The target is a DUF4232 domain-containing protein from Streptomyces.

Target sequence: MNHLLLTVTNTGSKDCVLVDYPALRFGAAQSVPPAVEESKPQAVVTLAPGESGYASVLLFAADGSGFAGYTAKTLDVYFNVKSPSAARPSLPAKGVYVDSSISVSYWQSDMGDALAW

Starting antibody Fv, numbered sequentially along each chain: VH: DVQLQESGPSLVKPSQTLSLTCSVTGDSITNNKWSWIRKFPGNRLEYMGYVSYDGSAKYNPSLKSRISITRDTSKNQYYLDLNSVTTEDTATYYCANFLLTYWGQGTLVTVSA VL: DIVLTQSPATLSVTPGNSVSLSCRASQSVSLAFHWYQQKSHESPRLLIKYISTLVSGIPSRFSGSGSGTDFTLSINSVETEDFGMYFCQQRSRGLATFGGGTKLEIK

The two are predicted to dock like this:
């Protein structure tokens, strides 16, 4: 499996805004995955209470074009590069394999739009 | 409810450009991304490409530089142009939204001398 | 390029019996994997989205399963209205790919 879907749900009482795309750190990575620019939504995603936003992650290209792969056991998710703190979602116990071909979609309001990338 | 309808010629001669129109009702085409798909004789489906929110497009590599998908937001229409057609381009052509949940009725285009 | 290979090409079944249709991907695909039905002279109709989620209005005798490269559409107790073509579809990097189809016909 070389795909992840990130889901964020607004559990608060106010609208919240998902700017750009998530900044991800797999294990001890020193740089963040690049975004798929074609996935930029028409408008900035705003979540009302109870609504969810989505971003897809391609962990590695299945055609073998990537290099410098490793297995990460942790993932830190920042809402974007300017966010001061991260969430740490659970990963499979065996971890996930990532390589240089990694990419992430922009935040989307529809799961289908996120999964297209 | 969003509805899509294909229109254009049913017969095109080899080497000409196949040009189709998709008319969208029930929503503004600026609120979505829009696709063209075709079905060949023998029931093979081929995704041809899409036009996005800003008018940019992405195409199936198999169609190379022969394909153009454009739109006219004032008419709420988007278009397929396929250049230099051959008999192998004979197919039923469908317009659809990006996520392929709404489809037009399809229009058969025959390429024949 | 991701290739979807459907088997069998044709499946003959007596109404009331159950069937499974196979779709195999040349590479691992995401949850953006779907099944469509197309009857003669109609447009494709979405049946199952995201591998296993039944689309509203589709009979519960249809179900989808699978992961990675191997996917199955199951029809429990086939009805006469179910005959037609079935296509799997995946999405990657903005573009879609369809399987070659399975024709479901009366035995």
């Amino acid at each position: 499996m070389n795909h992840l879907l990130l889901t964020v749900t607004n559990t608060g009482s106010k609208d919240c805004v998902l700017v750009d795309y998530p900044a991800l750190r797999f294990g001890a990575a020193q740089s963040v995955p690049p975004a798929v620019e074609e996935s930029k939504p028409q408008a900035v995603v705003t979540l009302a209470p109870g609504e969810s936003g989505y971003a897809s992650v391609l962990l590695f290209a299945a055609d073998g074009s990537g290099f410098a792969g490793y297995t990460a056991k942790t993932l830190d998710v920042y809402f974007n590069v300017k966010s001061p703190s991260a969430a740490r979602p659970s990963l499979p116990a065996k971890g996930v394999y990532v390589d240089s071909s990694i990419s992430v979609s922009y935040w989307q309001s529809d799961m289908g739009d996120a999964l297209a990338w | 409810d969003v509805q899509l309808q294909e229109s254009g010629p049913s017969l095109v001669k080899p080497s000409q450009t196949l040009s189709l129109t998709c008319s969208v009702t029930g929503d503004s085409i600026t609120n979505n991304k829009w696709s063209w798909i075709r079905k060949f004789p023998g029931n093979r489906l081929e995704y041809m490409g899409y036009v996005s929110y800003d008018g940019s497009a992405k195409y199936n590599p198999s169609l190379k530089s022969r394909i153009s998908i454009t739109r006219d937001t004032s008419k709420n229409q988007y278009y397929l142009d396929l250049n230099s057609v051959t008999t192998e381009d004979t197919a039923t052509y469908y317009c659809a939204n990006f996520l392929l949940t709404y489809w037009g009725q399809g229009t058969l285009v025959t390429v024949s001398a | 390029d991701i290739v979807l290979t459907q088997s069998p090409a044709t499946l003959s079944v007596t109404p009331g019996n159950s069937v499974s249709l196979s779709c195999r991907a040349s590479q691992s695909v995401s949850l953006a994997f779907h099944w469509y039905q197309q009857k003669s002279h109609e447009s494709p109709r979405l049946l199952i989205k995201y591998i296993s989620t039944l689309v509203s209005g589709i009979p519960s005798r249809f179900s989808g399963s699978g992961s990675g490269t191997d996917f199955t559409l199951s029809i429990n107790s086939v009805e006469t209205e179910d005959f037609g073509m079935y296509f799997c579809q995946q999405r990657s990097r903005g573009l879609a790919t369809f399987g070659g189809g399975t024709k479901l016909e009366i035995k």

All structures and binding effects here are computed predictions, untested by experiment.

## Design 1

Problem: Does light-chain V29→P + S30→V loosen the starting antibody's hold?

Solution: Yes, the predicted hold weakens, so the start remains the current lead. Light-chain V30 rests against target H3 as serine did, but P29 loses valine's faint contact there. Proline may also constrain the loop unfavorably.

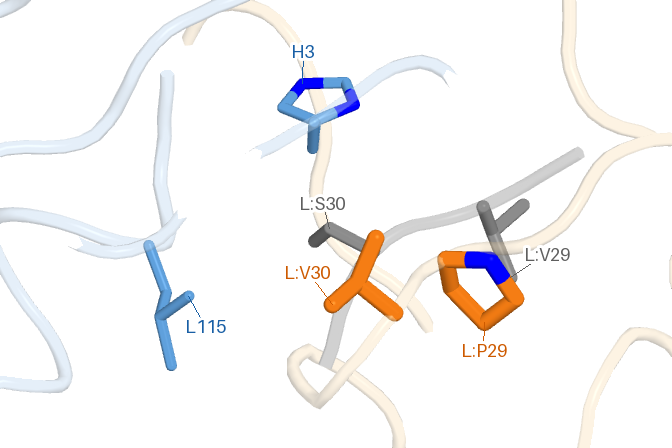
Light-chain V29→P + S30→V near target H3 and L115, with old side chains gray, new ones orange and target residues blue. Each close-up shows one of several predicted models, with close polar atoms joined by dashes; the description keeps to bonds found in a majority of the models.

## Design 2

Problem: Is heavy-chain N31→L + light-chain S30→T bad news for binding?

Solution: Yes, the model says it is. Heavy-chain position 31 still grazes target Q42, and light-chain position 30 still meets target H3. Elsewhere, heavy-chain Y53 gains target P41 while heavy-chain F98 loses target W117, possibly a poor trade of aromatic packing.

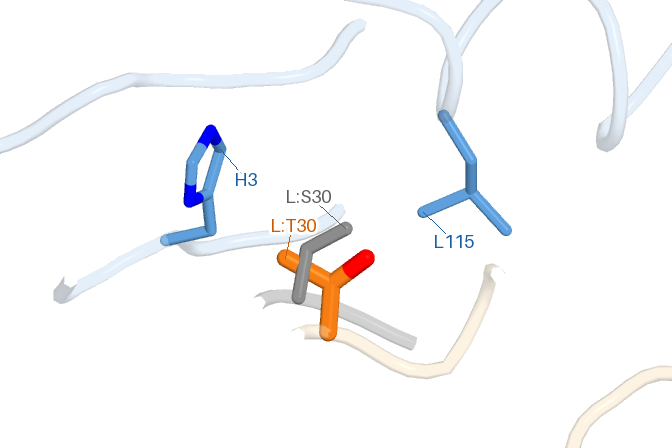
Light-chain S30→T near target H3 and L115.

## Design 3

Problem: True or false: heavy-chain T30→Q + light-chain A32→L changes binding very little.

Solution: False; predicted binding deteriorates sharply. Heavy-chain Q30 keeps the backbone hydrogen bond to target Q42. Light-chain L32 reaches target A116 as well as L115, but light-chain L31 loses its contact with the latter, suggesting that the larger side chain crowds its neighbor.

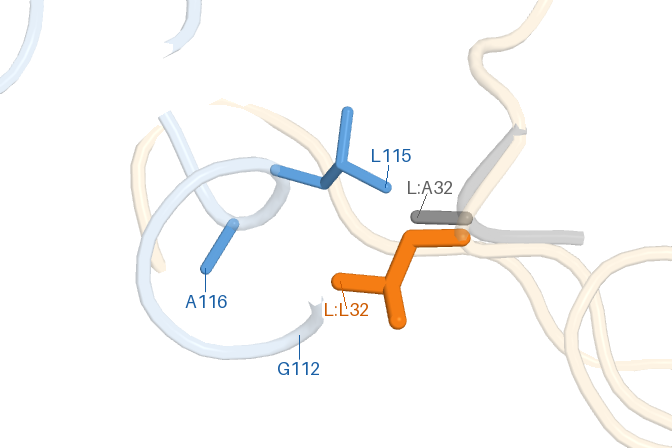
Light-chain A32→L beside target G112, L115 and A116.

## Design 4

Problem: Would light-chain S28→N + Y50→V make the binder better?

Solution: Probably not; it looks far worse. Light-chain Y50 covers target M111, G112 and L115 and hydrogen-bonds to the G112 backbone. Valine, apparently too short to span this helix, keeps only L115. Light-chain position 28 makes only glancing contacts either way.

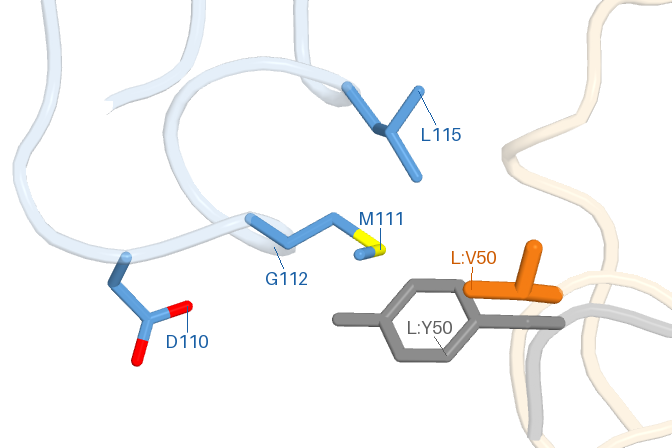
Light-chain Y50→V beside target D110, M111, G112 and L115.

## Design 5

Problem: What verdict would you give heavy-chain T101→E + light-chain R91→F?

Solution: Neutral; predicted binding is about flat, and neither mutation is kept. Heavy-chain position 101 has no stable target contact either way, and light-chain F91 meets target A116 as arginine did. Heavy-chain Y53 picks up target P41 without evident net benefit.

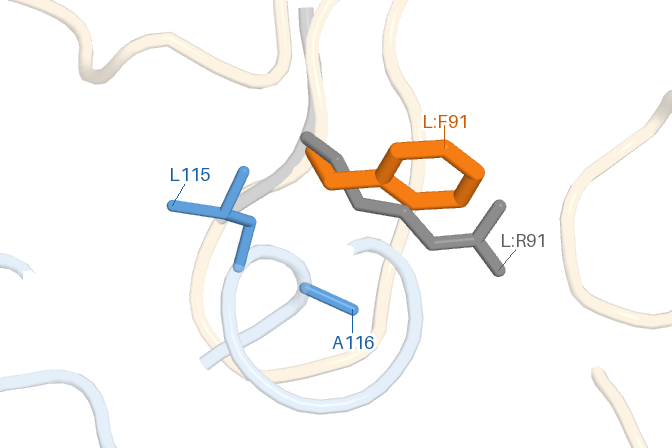
Light-chain R91→F near target L115 and A116.

## Design 6

Problem: Does light-chain S28→H + S30→A weaken the grip on the target?

Solution: Yes, the modeled grip is much weaker. Light-chain position 28 stops brushing target H3, though light-chain A30 retains serine's contact with it. Light-chain Y50 also loses target M111. These modest changes don't fully explain so large a drop.

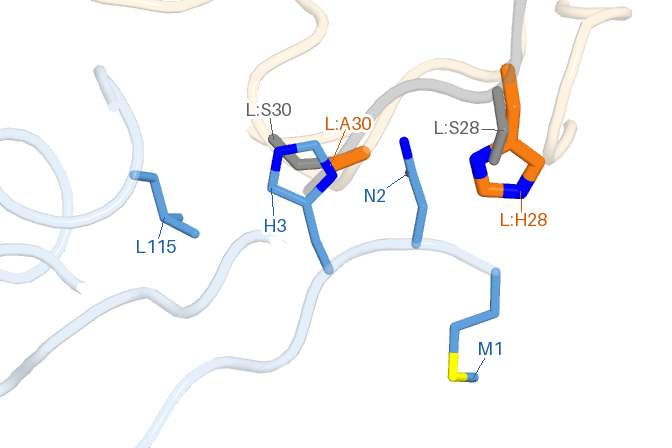
Light-chain S28→H + S30→A near target M1, N2, H3 and L115.

## Design 7

Problem: Does heavy-chain Y53→R + light-chain A32→L spell trouble for binding?

Solution: Yes, the prediction is far worse. In the current lead, heavy-chain Y53 lies against target Q42 and light-chain A32 against target L115. The variant cannot be placed reliably, so its contacts are unknown.

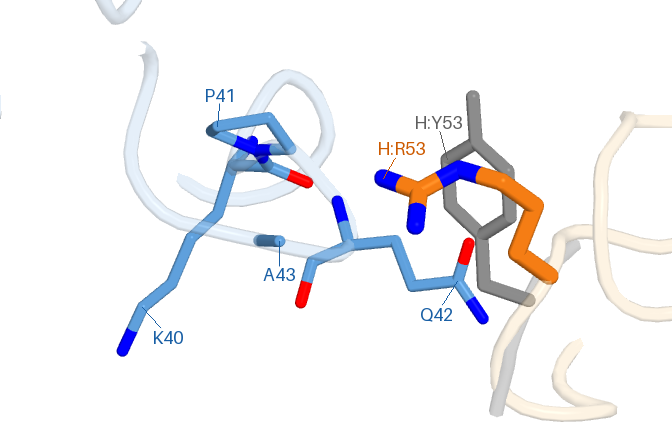
Heavy-chain Y53→R, overlaid on the earlier design's pose, near target K40, P41, Q42 and A43.

## Design 8

Problem: True or false: heavy-chain K33→R + light-chain R93→F leaves binding much as it was.

Solution: False; predicted binding improves, and this becomes the current lead. Heavy-chain K33 only grazed target D113, whereas arginine, with its branched set of donors, hydrogen-bonds to the target backbone at E38 and K40. It also packs against target W117, as heavy-chain Y50 now does.

Light-chain F93 keeps the backbone bond to target A116 and adds hydrophobic contact with target V36 and L58. Either mutation could drive the gain.

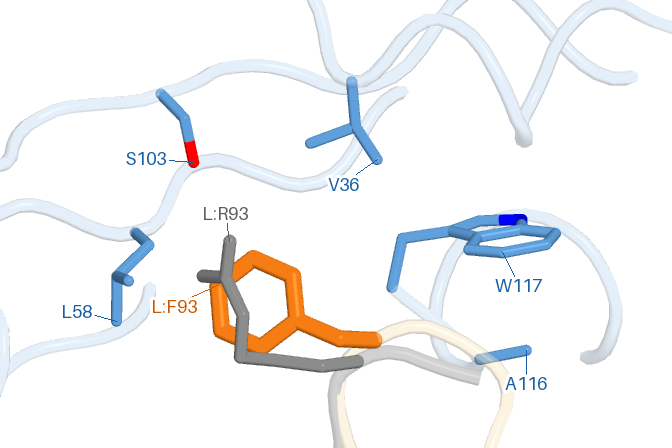
Light-chain R93→F among target V36, L58, S103, A116 and W117.

## Design 9

Problem: Would heavy-chain K58→S + light-chain Y50→H improve on the current lead?

Solution: Probably not; it looks much worse. Light-chain H50 keeps none of tyrosine's contacts with target M111, G112 and L115, and heavy-chain S58 gives up a faint touch on target E38. The backbone bond between light-chain F93 and target A116 also disappears.

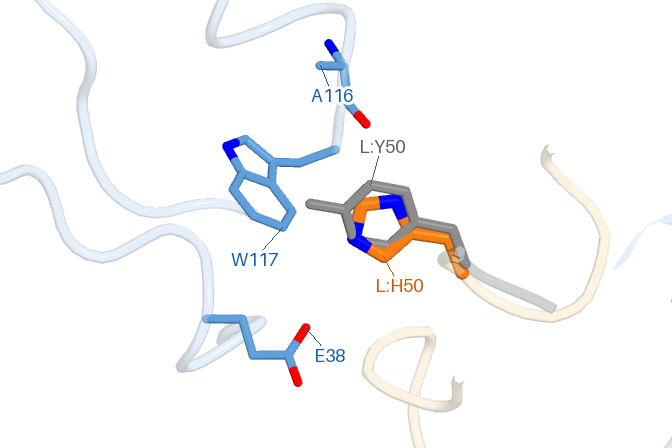
Light-chain Y50→H, with the old binder overlaid on the new pose and target E38, A116 and W117 shown.

## Design 10

Problem: How would you judge light-chain Y50→F + F93→W?

Solution: Very unfavorably; computed binding falls steeply. Light-chain F50 preserves the helix packing but lacks the hydroxyl that bonded to target G112. Light-chain W93 keeps target L58 but loses V36 and the A116 backbone bond, while light-chain L31 slips off target L115. Both the missing hydroxyl and the bulkier ring may contribute.

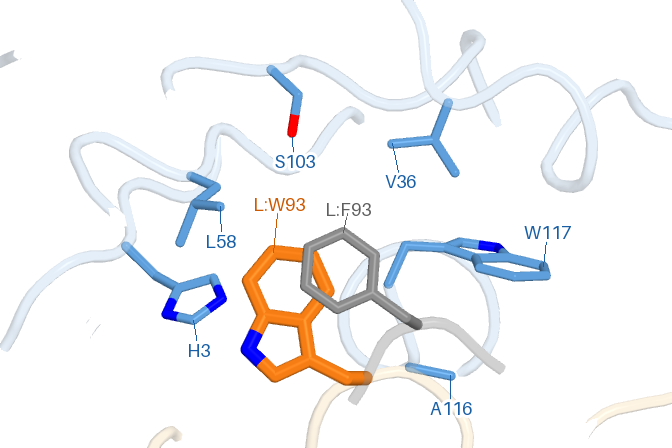
Light-chain F93→W among target H3, V36, L58, S103, A116 and W117.

## Design 11

Problem: Does heavy-chain Y53→N + light-chain Y50→K reduce the antibody's hold?

Solution: Yes, the predicted hold drops greatly. The mutations remove one aromatic ring from target P41 and Q42 and another from target M111, G112 and L115. Modeling gives no trustworthy arrangement, so lost packing is only a plausible cause.

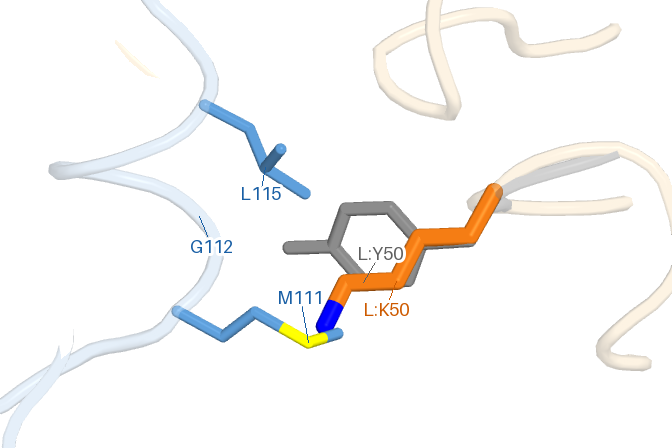
Light-chain Y50→K, overlaid on the earlier design's pose, near target M111, G112 and L115.

## Design 12

Problem: Is light-chain S92→F + F93→R bad news for binding?

Solution: No, the prediction is good news, and both mutations enter the current lead. Light-chain S92 merely skimmed target A116, while phenylalanine nestles against target H3, L58 and W117.

The restored light-chain R93 gives up target L58, keeps V36 and the A116 backbone bond, and adds hydrogen bonds to target S103 and the W117 backbone. Moving the ring one position seems to let hydrophobic packing and polar bonding coexist.

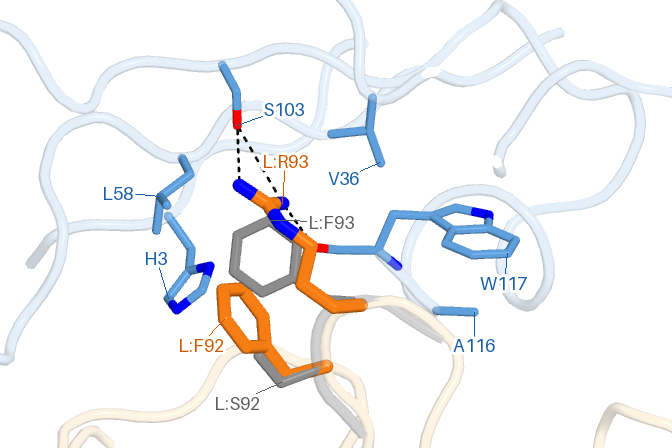
Light-chain S92→F + F93→R among target H3, V36, L58, S103, A116 and W117.

## Design 13

Problem: True or false: light-chain S28→L + R91→I makes little difference.

Solution: False; modeled binding improves, and both are carried forward. Light-chain L28 settles against target N2, which serine only brushed, and light-chain I91 maintains contact with target A116. Heavy-chain K58 also gains packing with target E38. The nonpolar side chains may fit more snugly, though their effects can't be separated.

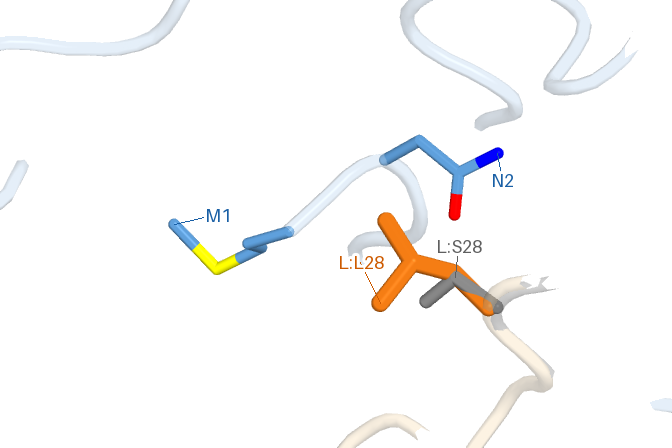
Light-chain S28→L beside target M1 and N2.

## Design 14

Problem: Would heavy-chain T30→D + K58→F give a better binder?

Solution: Probably not; it looks about unchanged, so the current lead stays. Heavy-chain position 30 still grazes target Q42, while heavy-chain F58 forfeits lysine's packing and salt bridge with target E38. Target W117 loses packing from heavy-chain Y50 but gains it from light-chain R93. The salt bridge may be dispensable, or its loss offset.

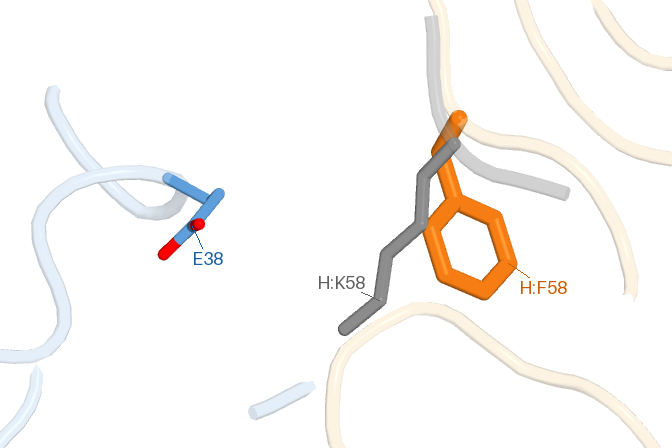
Heavy-chain K58→F near target E38.

## Design 15

Problem: What is your verdict on heavy-chain Y53→K + light-chain A32→N?

Solution: Unfavorable; expected binding goes down. Heavy-chain K53 adds hydrogen bonds to target Q42 but loses P41, and light-chain N32 puts a polar group where alanine met the greasy target L115. Heavy-chain R33 gains target Q42, while heavy-chain Y50 loses target W117. The new bonds apparently don't repay the poorer hydrophobic fit.

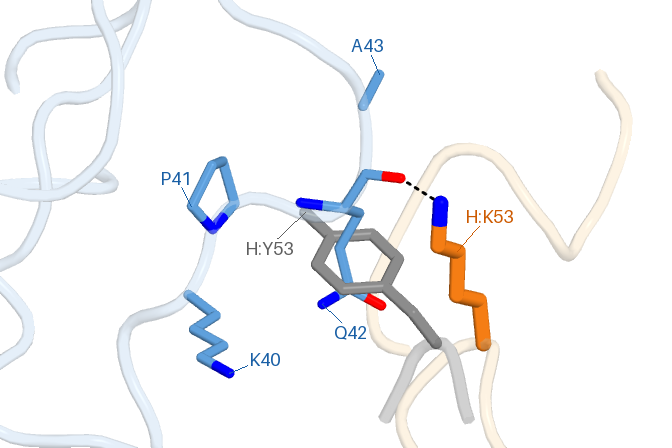
Heavy-chain Y53→K beside target K40, P41, Q42 and A43.

## Design 16

Problem: Does heavy-chain Y50→R + light-chain A32→T loosen the hold on the target?

Solution: Yes, the computed hold is far weaker. Heavy-chain R50 keeps target W117 and adds a salt bridge to target E38. Light-chain T32 stays against target L115 and hydrogen-bonds to its backbone. These contacts don't explain the decline, though burying polar groups can cost more than their bonds return.

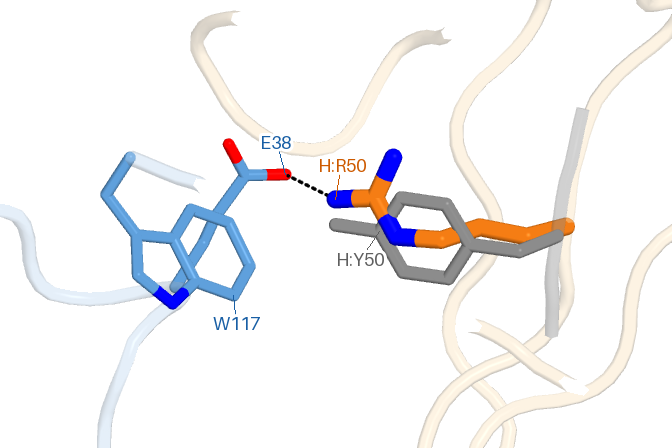
Heavy-chain Y50→R near target E38 and W117.

## What the target wants

Design 13 is the best overall, predicted to be far better than the start. It carries heavy-chain K33→R and light-chain S28→L + R91→I + S92→F.

Final sequence: VH: DVQLQESGPSLVKPSQTLSLTCSVTGDSITNNRWSWIRKFPGNRLEYMGYVSYDGSAKYNPSLKSRISITRDTSKNQYYLDLNSVTTEDTATYYCANFLLTYWGQGTLVTVSA VL: DIVLTQSPATLSVTPGNSVSLSCRASQLVSLAFHWYQQKSHESPRLLIKYISTLVSGIPSRFSGSGSGTDFTLSINSVETEDFGMYFCQQIFRGLATFGGGTKLEIK

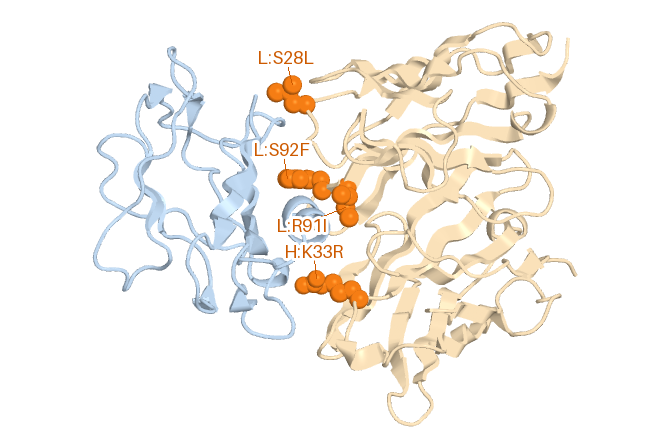
The final complex, with the target pale blue, the binder pale orange and side chains that differ from the start as orange spheres.

The predictions favor surrounding target W117 with aromatic rings (heavy-chain Y50 and F98, light-chain F92) and with arginines that bond to the target backbone (heavy-chain R33, light-chain R93). Along the target's M111–A116 stretch, they favor light-chain Y50, offering both ring and hydroxyl, a small light-chain A32, and nonpolar packing from light-chain L31 and I91 and heavy-chain L99. The backbones of light-chain R93 and G94 secure target A116.

Elsewhere, the preferred pairings are heavy-chain Y53 with target P41 and Q42, light-chain L28 with target N2, and light-chain S30 with target H3. The heavy-chain K58 salt bridge looks more negotiable.

The predictions discourage replacing light-chain Y50 or S30, enlarging light-chain A32, or trading the heavy-chain interface tyrosines for charged or smaller polar residues, even when new bonds appear. Each of these changes came with a second mutation, so its individual cost remains an inference.